Student: The target is an AbrB family transcriptional regulator from Bacillus: MKFTGIIQYVDSKGRIGIPRELANILEIQAVPVDFTVENGLLVLQRHREACIITGKVSRRNISLANGKIKVHPKEVNQLIEELKEYLEKID

The starting design is an 80-residue minibinder: SSFLNALGKRLVISLTPMSKEEYEEAIKEFKPVEGITVDIYDEIEKLLGKIITSFDENGNVKETELTSKPGLIKKTLFIQ

Structure prediction before any mutation:
Amino acid sequence: MKFTGIIQYVDSKGRIGIPRELANILEIQAVPVDFTVENGLLVLQRHREACIITGKVSRRNISLANGKIKVHPKEVNQLIEELKEYLEKID
Amino acid sequence: SSFLNALGKRLVISLTPMSKEEYEEAIKEFKPVEGITVDIYDEIEKLLGKIITSFDENGNVKETELTSKPGLIKKTLFIQ
Repeated sequence: MKFTGIIQYVDSKGRIGIPRELANILEIQAVPVDFTVENGLLVLQRHREACIITGKVSRRNISLANGKIKVHPKEVNQLIEELKEYLEKID
Repeated sequence: SSFLNALGKRLVISLTPMSKEEYEEAIKEFKPVEGITVDIYDEIEKLLGKIITSFDENGNVKETELTSKPGLIKKTLFIQ
């Protein structure tokens, strides 16, 4: 079961609070985000053009995995290192 | 933390209009959430159209001012 059941209220200015735990899981603090509407639901996620490492949008970001992953050239080494660490954990 | 854990995750927000009575009861227990604050005013209009929703005496949804008042909208949060 995905995380569910937190009831919150929209304030008088049309603003909502997002619990820090959720903001951390989504890694959306201080970075651009996308809002879309799907089947009557509001969907929030990182900006689709944001670098997967930094969350920043840049025209220099390269596109991987059929556009599902964006990475700034300066962050490619960081991506490689995290992937190497993952591979070491699975043997 | 790890960007790999965040890959592909989305926060899905369900917005539900509520009656005046439900709002008045809910506000007694409303506590601001520690975290980040996001402005969704335009998204509320998009989701609910240009309709500002309220409730009649029977608790049925009616087309009036909804989104500018605390407690007339509750949300249910989940991650897919």

How does it sit?

Tutor: All structures and outcomes here are computed, with no experimental confirmation. Binder strands pair with the target's backbone through L11, I13, I36, V38, I73, K75 and L77, laying mostly hydrophobic side chains against it. The binder's first helix rests near target I52 and E82, and its second meets target Y9. Each candidate changes binder residues in the running best, initially this design, and is compared with it.

Student: What would you expect from F3M with I44S?

Tutor: Expect weaker binding. In the first helix, F3 lies against target I52, I53, L79 and E82; in the third, I44 meets target V10. Neither replacement can be placed reliably. Losing the ring or the hydrophobic branch could cost packing, but their effects can't be separated.

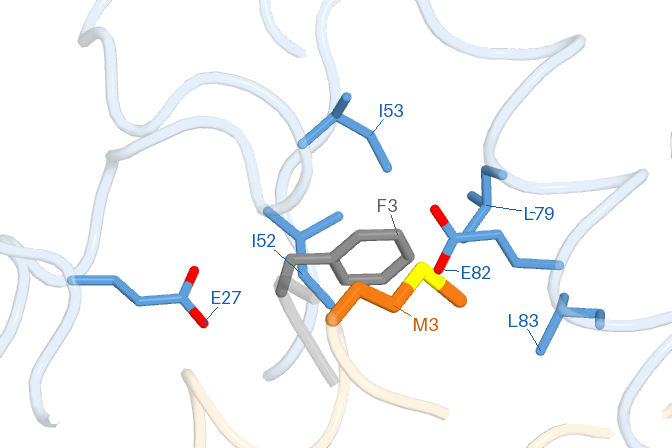
F3M near target I52, I53, L79 and E82, with the old side chain gray, the new one orange and target residues blue. These views use one predicted model apiece and draw its polar contacts as dashes; some don't hold up in repeat predictions, and the text doesn't count them.

Student: Is L4V worth synthesizing for tighter binding?

Tutor: Probably not; predicted binding looks unchanged. L4, in the first helix, rests on target L83, whereas the shorter valine only grazes target E82. That leucine contact seems dispensable here.

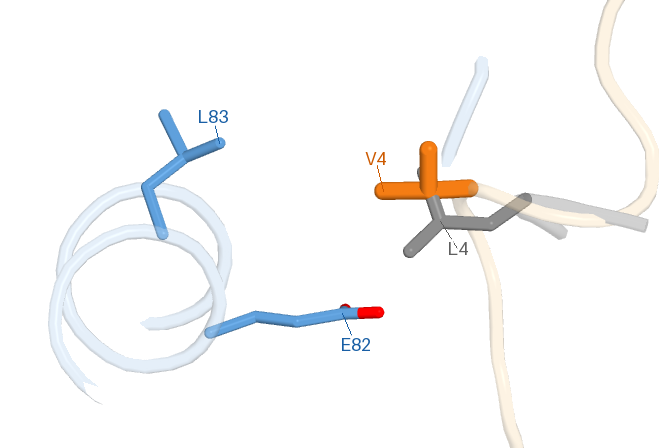
L4V beside target E82 and L83.

Student: Would L11Y with I79F hurt the binder's grip?

Tutor: Yes, it is predicted to weaken binding greatly. L11, in the first strand, nestles among target I18, L26 and L44 and bonds to L44's backbone. I79, in the last strand, touches target L22. Bulkier rings may not fit these aliphatic surfaces, though the candidate's pose is uncertain and neither change is isolated.

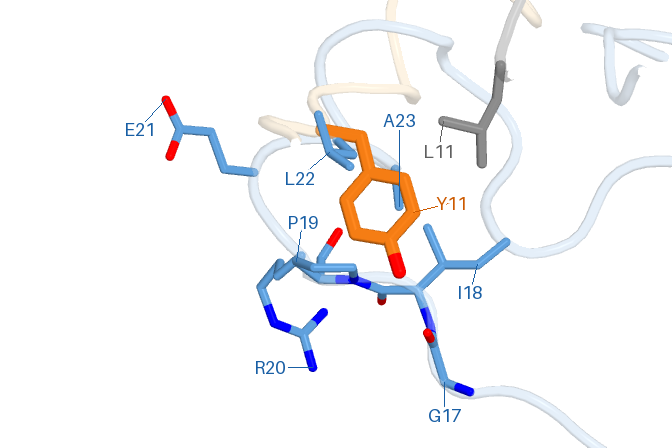
L11Y laid onto the earlier design's pose, near target I18, L22 and A23.

Student: Tell me what A6S with E34K does to affinity.

Tutor: It lowers predicted affinity. A6, in the first helix, touches target E27, while loop residue E34 makes a backbone hydrogen bond and a salt bridge with target R20. Lysine might repel that arginine, but no dependable pose shows this, and serine may contribute.

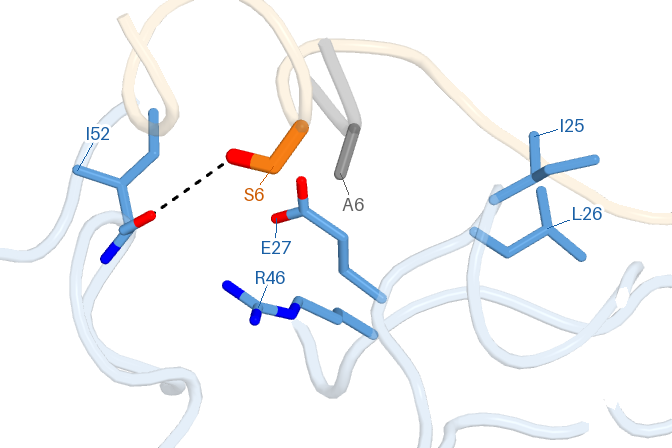
A6S near target I25, L26 and E27.

Student: Would K74W hurt how this binder sticks?

Tutor: No, expect no real effect. In the last strand, lysine lies along target I7 and Y9. Tryptophan instead contacts target Q8 and hydrogen bonds to its backbone, apparently an even trade.

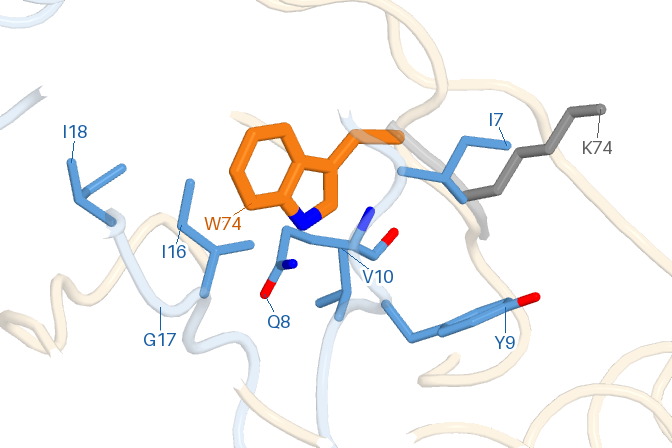
K74W beside target I7, Q8 and Y9.

Student: How would you classify the effect of L15G with I36M on binding?

Tutor: Decreased, by prediction. L15, in the first strand, only brushes target V10. I36, in the second, pairs with target I18 and fits against I18, A23 and I28. The new arrangement is unresolved; glycine might loosen its strand, or flexible methionine might fit less well.

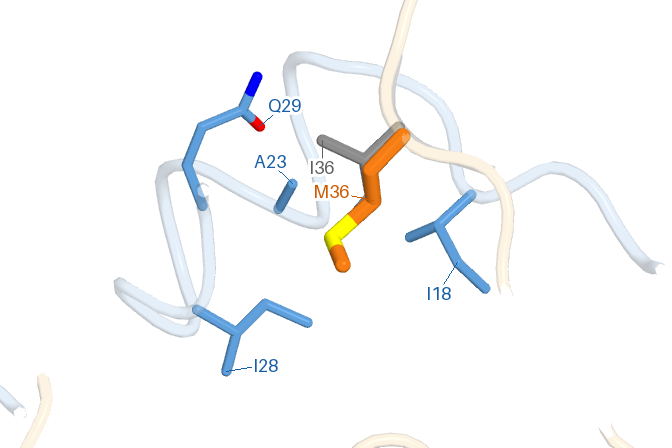
I36M among target I18, A23, I28 and Q29.

Student: What would you expect from F55I?

Tutor: Expect much stronger binding. F55, in the third strand, has no consistent target contact, whereas isoleucine reaches target L41. Elsewhere, binder L4 gains target Y86, V12 gains target M1, and T53 bonds to the backbone of target N39. A smaller, strand-favoring side chain may let the whole interface settle. This becomes the running best.

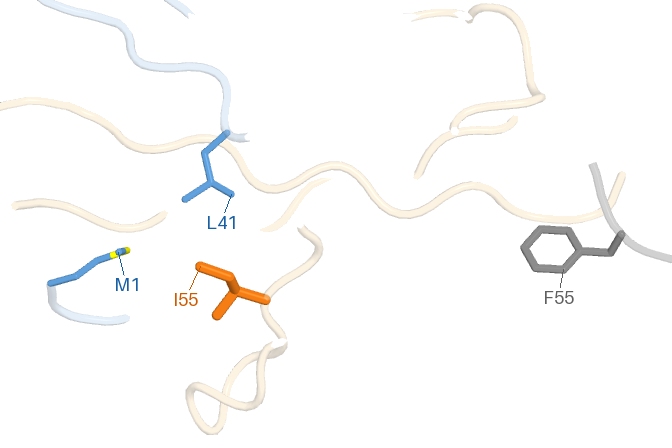
F55I near target M1 and L41, with the old binder laid onto the new pose.

Student: Is R10K with K75R worth making for tighter binding?

Tutor: Yes, likely; predicted binding improves. In the first strand, K10 keeps arginine's salt bridge to target E38 and contacts with target V43 and Q45. In the last, R75 keeps the backbone pairing with target Q8 but exchanges another Q8 hydrogen bond for one to target I6's backbone. Binder S1 loses a bond to target E82, and I79 loses target T4. These contacts don't clearly explain the gain. Both changes carry forward.

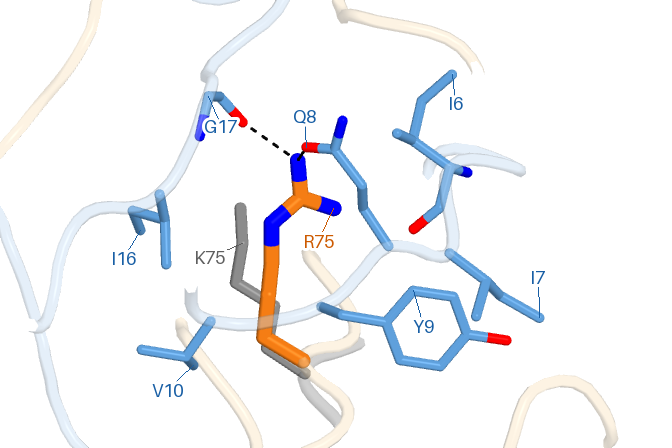
K75R near target I6, Q8, I16 and G17.

Student: Would F30Q with E34K hurt the grip?

Tutor: Yes, modelled binding weakens sharply. Both sit in a loop, F30 against target Q8 and Y9, and E34 bonded to target R20's backbone. Their replacements have no trustworthy placement. Losing aromatic packing may matter, and E34K again accompanies a decline, though it is never tried alone.

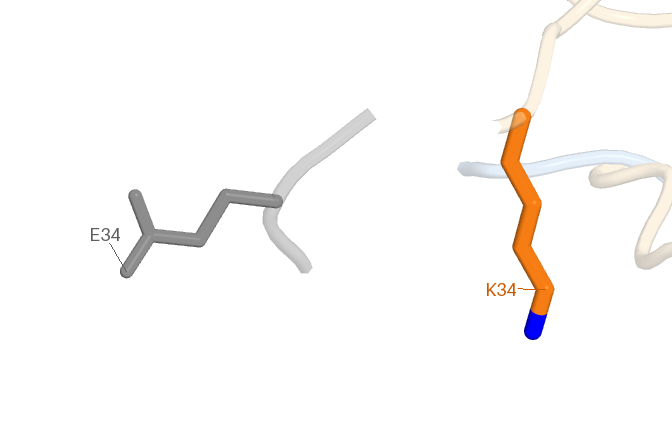
E34K laid onto the earlier design's pose, with no target residue close enough to draw.

Student: Tell me what K74G with R75V does to affinity.

Tutor: It raises predicted affinity. Glycine gives up packing against target I7 and Y9, merely skimming Q8 and Y9. Valine drops arginine's hydrogen bonds to target I6 and G17 but retains backbone pairing with Q8 and contact with Q8 and I16. Binder L11 replaces L77 against target L22, and I79 regains target T4. Valine may suit this paired strand, though neither change can take sole credit. Both join the running best.

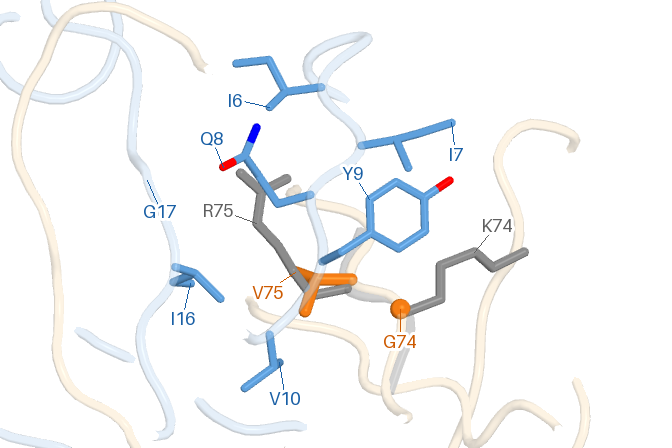
R75V and K74G near target I7, Q8, Y9 and I16.

Student: Would I36W with T53Y hurt how it sticks?

Tutor: Yes, it's predicted to hurt badly. Tryptophan leaves target A23 and spreads onto I18, V33 and L44. In the third strand, tyrosine loses threonine's hydrogen bond to target N39. Among other shifts, binder G35 loses its bond to target R20, and V38 loses target L44. The large rings may distort the fit despite making new contacts.

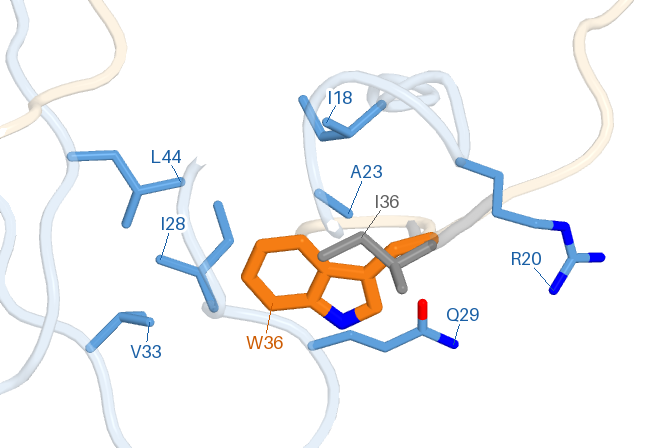
I36W among target I18, A23, I28, V33 and L44.

Student: Is binding increased, decreased or unchanged by E57D with G71L?

Tutor: Unchanged, as modelled. Both are loop positions. Aspartate preserves glutamate's contacts with target F3 and I7. Leucine trades glycine's backbone bonds to target V10 and D11 for packing against V10, which may compensate, while binder P70 loses target G14.

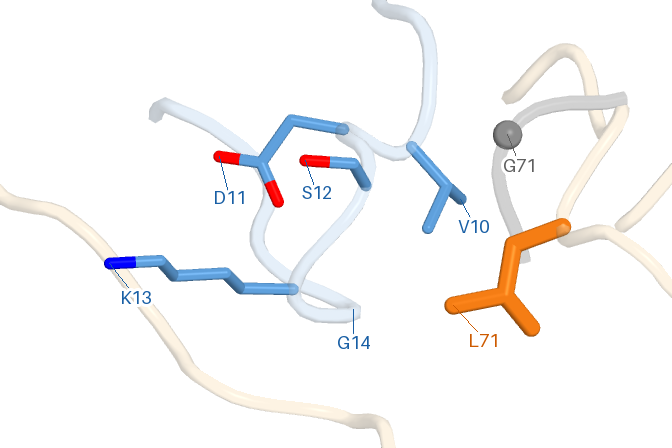
G71L beside target V10, D11 and G14.

Student: What would you expect from T76V?

Tutor: Expect roughly unchanged binding. These similarly shaped side chains both meet target F3 from the last strand, so the hydroxyl seems unnecessary. Binder V33 picks up target I18 without evident benefit.

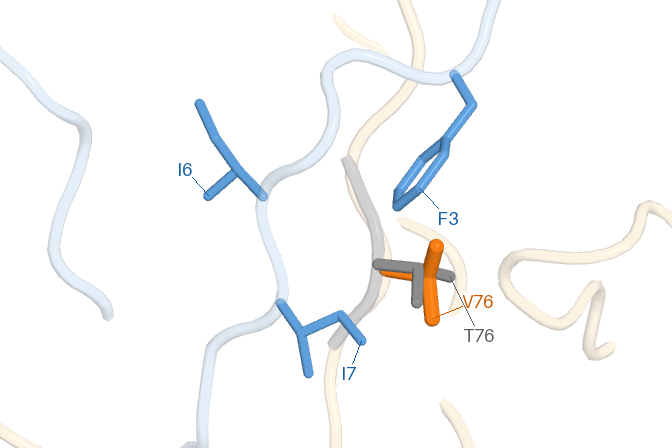
T76V near target F3, I6 and I7.

Student: Is Y41K worth synthesizing for tighter binding?

Tutor: Probably not; computed binding stays about level. In the third helix, lysine loses tyrosine's packing against target G14 but keeps the backbone bond to it, suggesting the ring adds little.

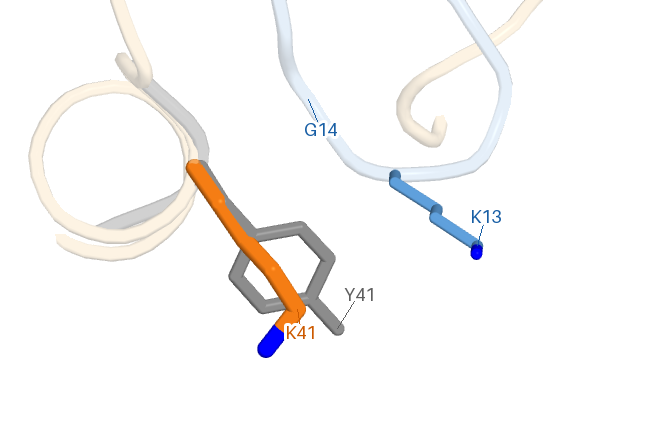
Y41K beside target K13 and G14.

Student: Would I27L hurt the grip?

Tutor: No, binding is expected to hold steady. From the second helix, either isomer offers a similar hydrophobic surface to target Y9.

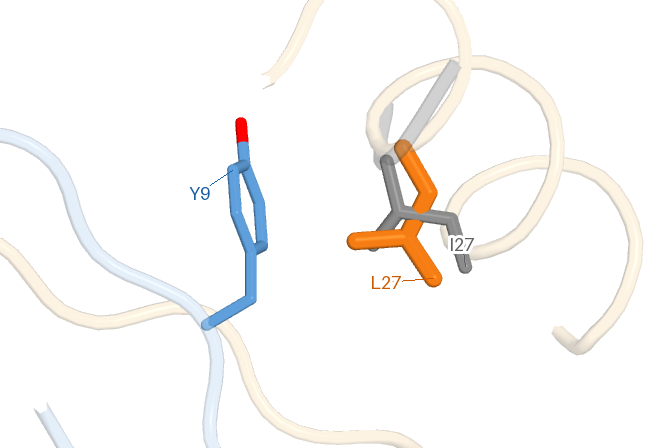
I27L beside target Y9.

Student: Tell me what F78W with I79V does to affinity.

Tutor: It leaves predicted affinity about the same. In the last strand, either ring covers target M1, K2 and F3. Valine retains backbone pairing with target K2 but loses target T4 and L22. Binder L11 also loses target L22, while V33 gains target I18. This strand end appears to tolerate conservative changes.

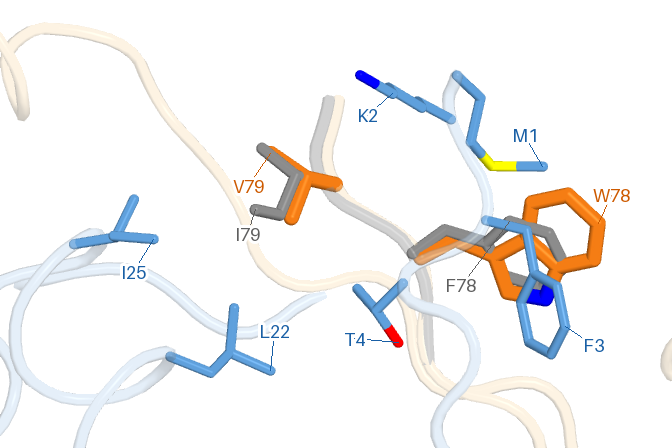
F78W and I79V near target M1, K2, F3, T4 and L22.

Student: Would I40L hurt how it sticks?

Tutor: No, no real effect is predicted. In this loop, leucine keeps the backbone bond to target G14 and contacts with target I16 and F35, but loses L42. Other shifts include binder Y41 losing its bond to target G14. The remaining hydrophobic contact may be enough.

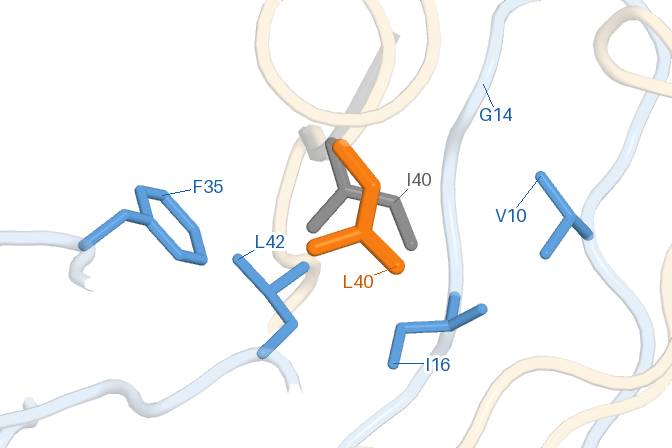
I40L among target G14, I16, F35 and L42.

Student: Which design comes out best overall?

Tutor: The one carrying R10K, F55I, K74G and K75V, predicted to bind far better than the start, with a confidently modelled interface: SSFLNALGKKLVISLTPMSKEEYEEAIKEFKPVEGITVDIYDEIEKLLGKIITSIDENGNVKETELTSKPGLIGVTLFIQ

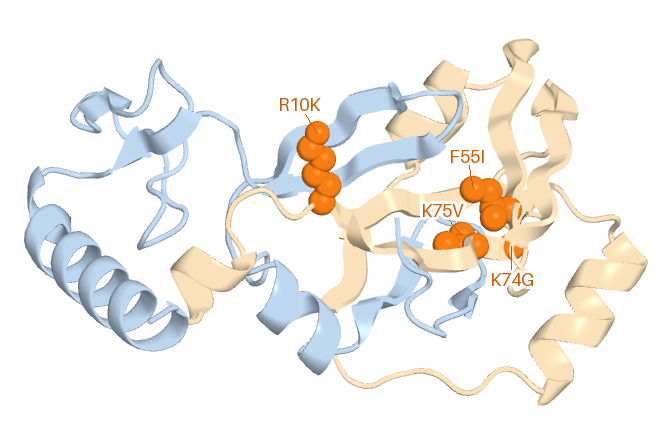
The whole final complex, with the target pale blue, the binder pale orange and side chains that differ from the start as orange spheres.

Student: What does this target want from a binder?

Tutor: The predictions favor backbone pairing lined with modest hydrophobic side chains. Binder L11 and I13 pair with target L44 and L42, I36 and V38 with target I18 and I16, and I73, V75, L77 and I79 with the target's N-terminal stretch. The clearest single preference is isoleucine over phenylalanine at binder position 55, against target L41. Glycine and valine at 74 and 75 are favored as a pair.

Around that core, the favored design keeps a positive residue at 10 facing target E38, a negative one at 34 facing target R20, threonine at 53 bonding to target N39, and aromatic rings at 3 and 30. Binder positions 4, 27, 40, 41, 57, 71, 76 and 78 tolerate the replacements tried.

The predictions discourage bulky rings at 11, 36, 53 and 79, charge reversal at 34, and polar replacements at 30 and 44. Each of those warnings comes from paired changes, so the blame for any one position remains an inference.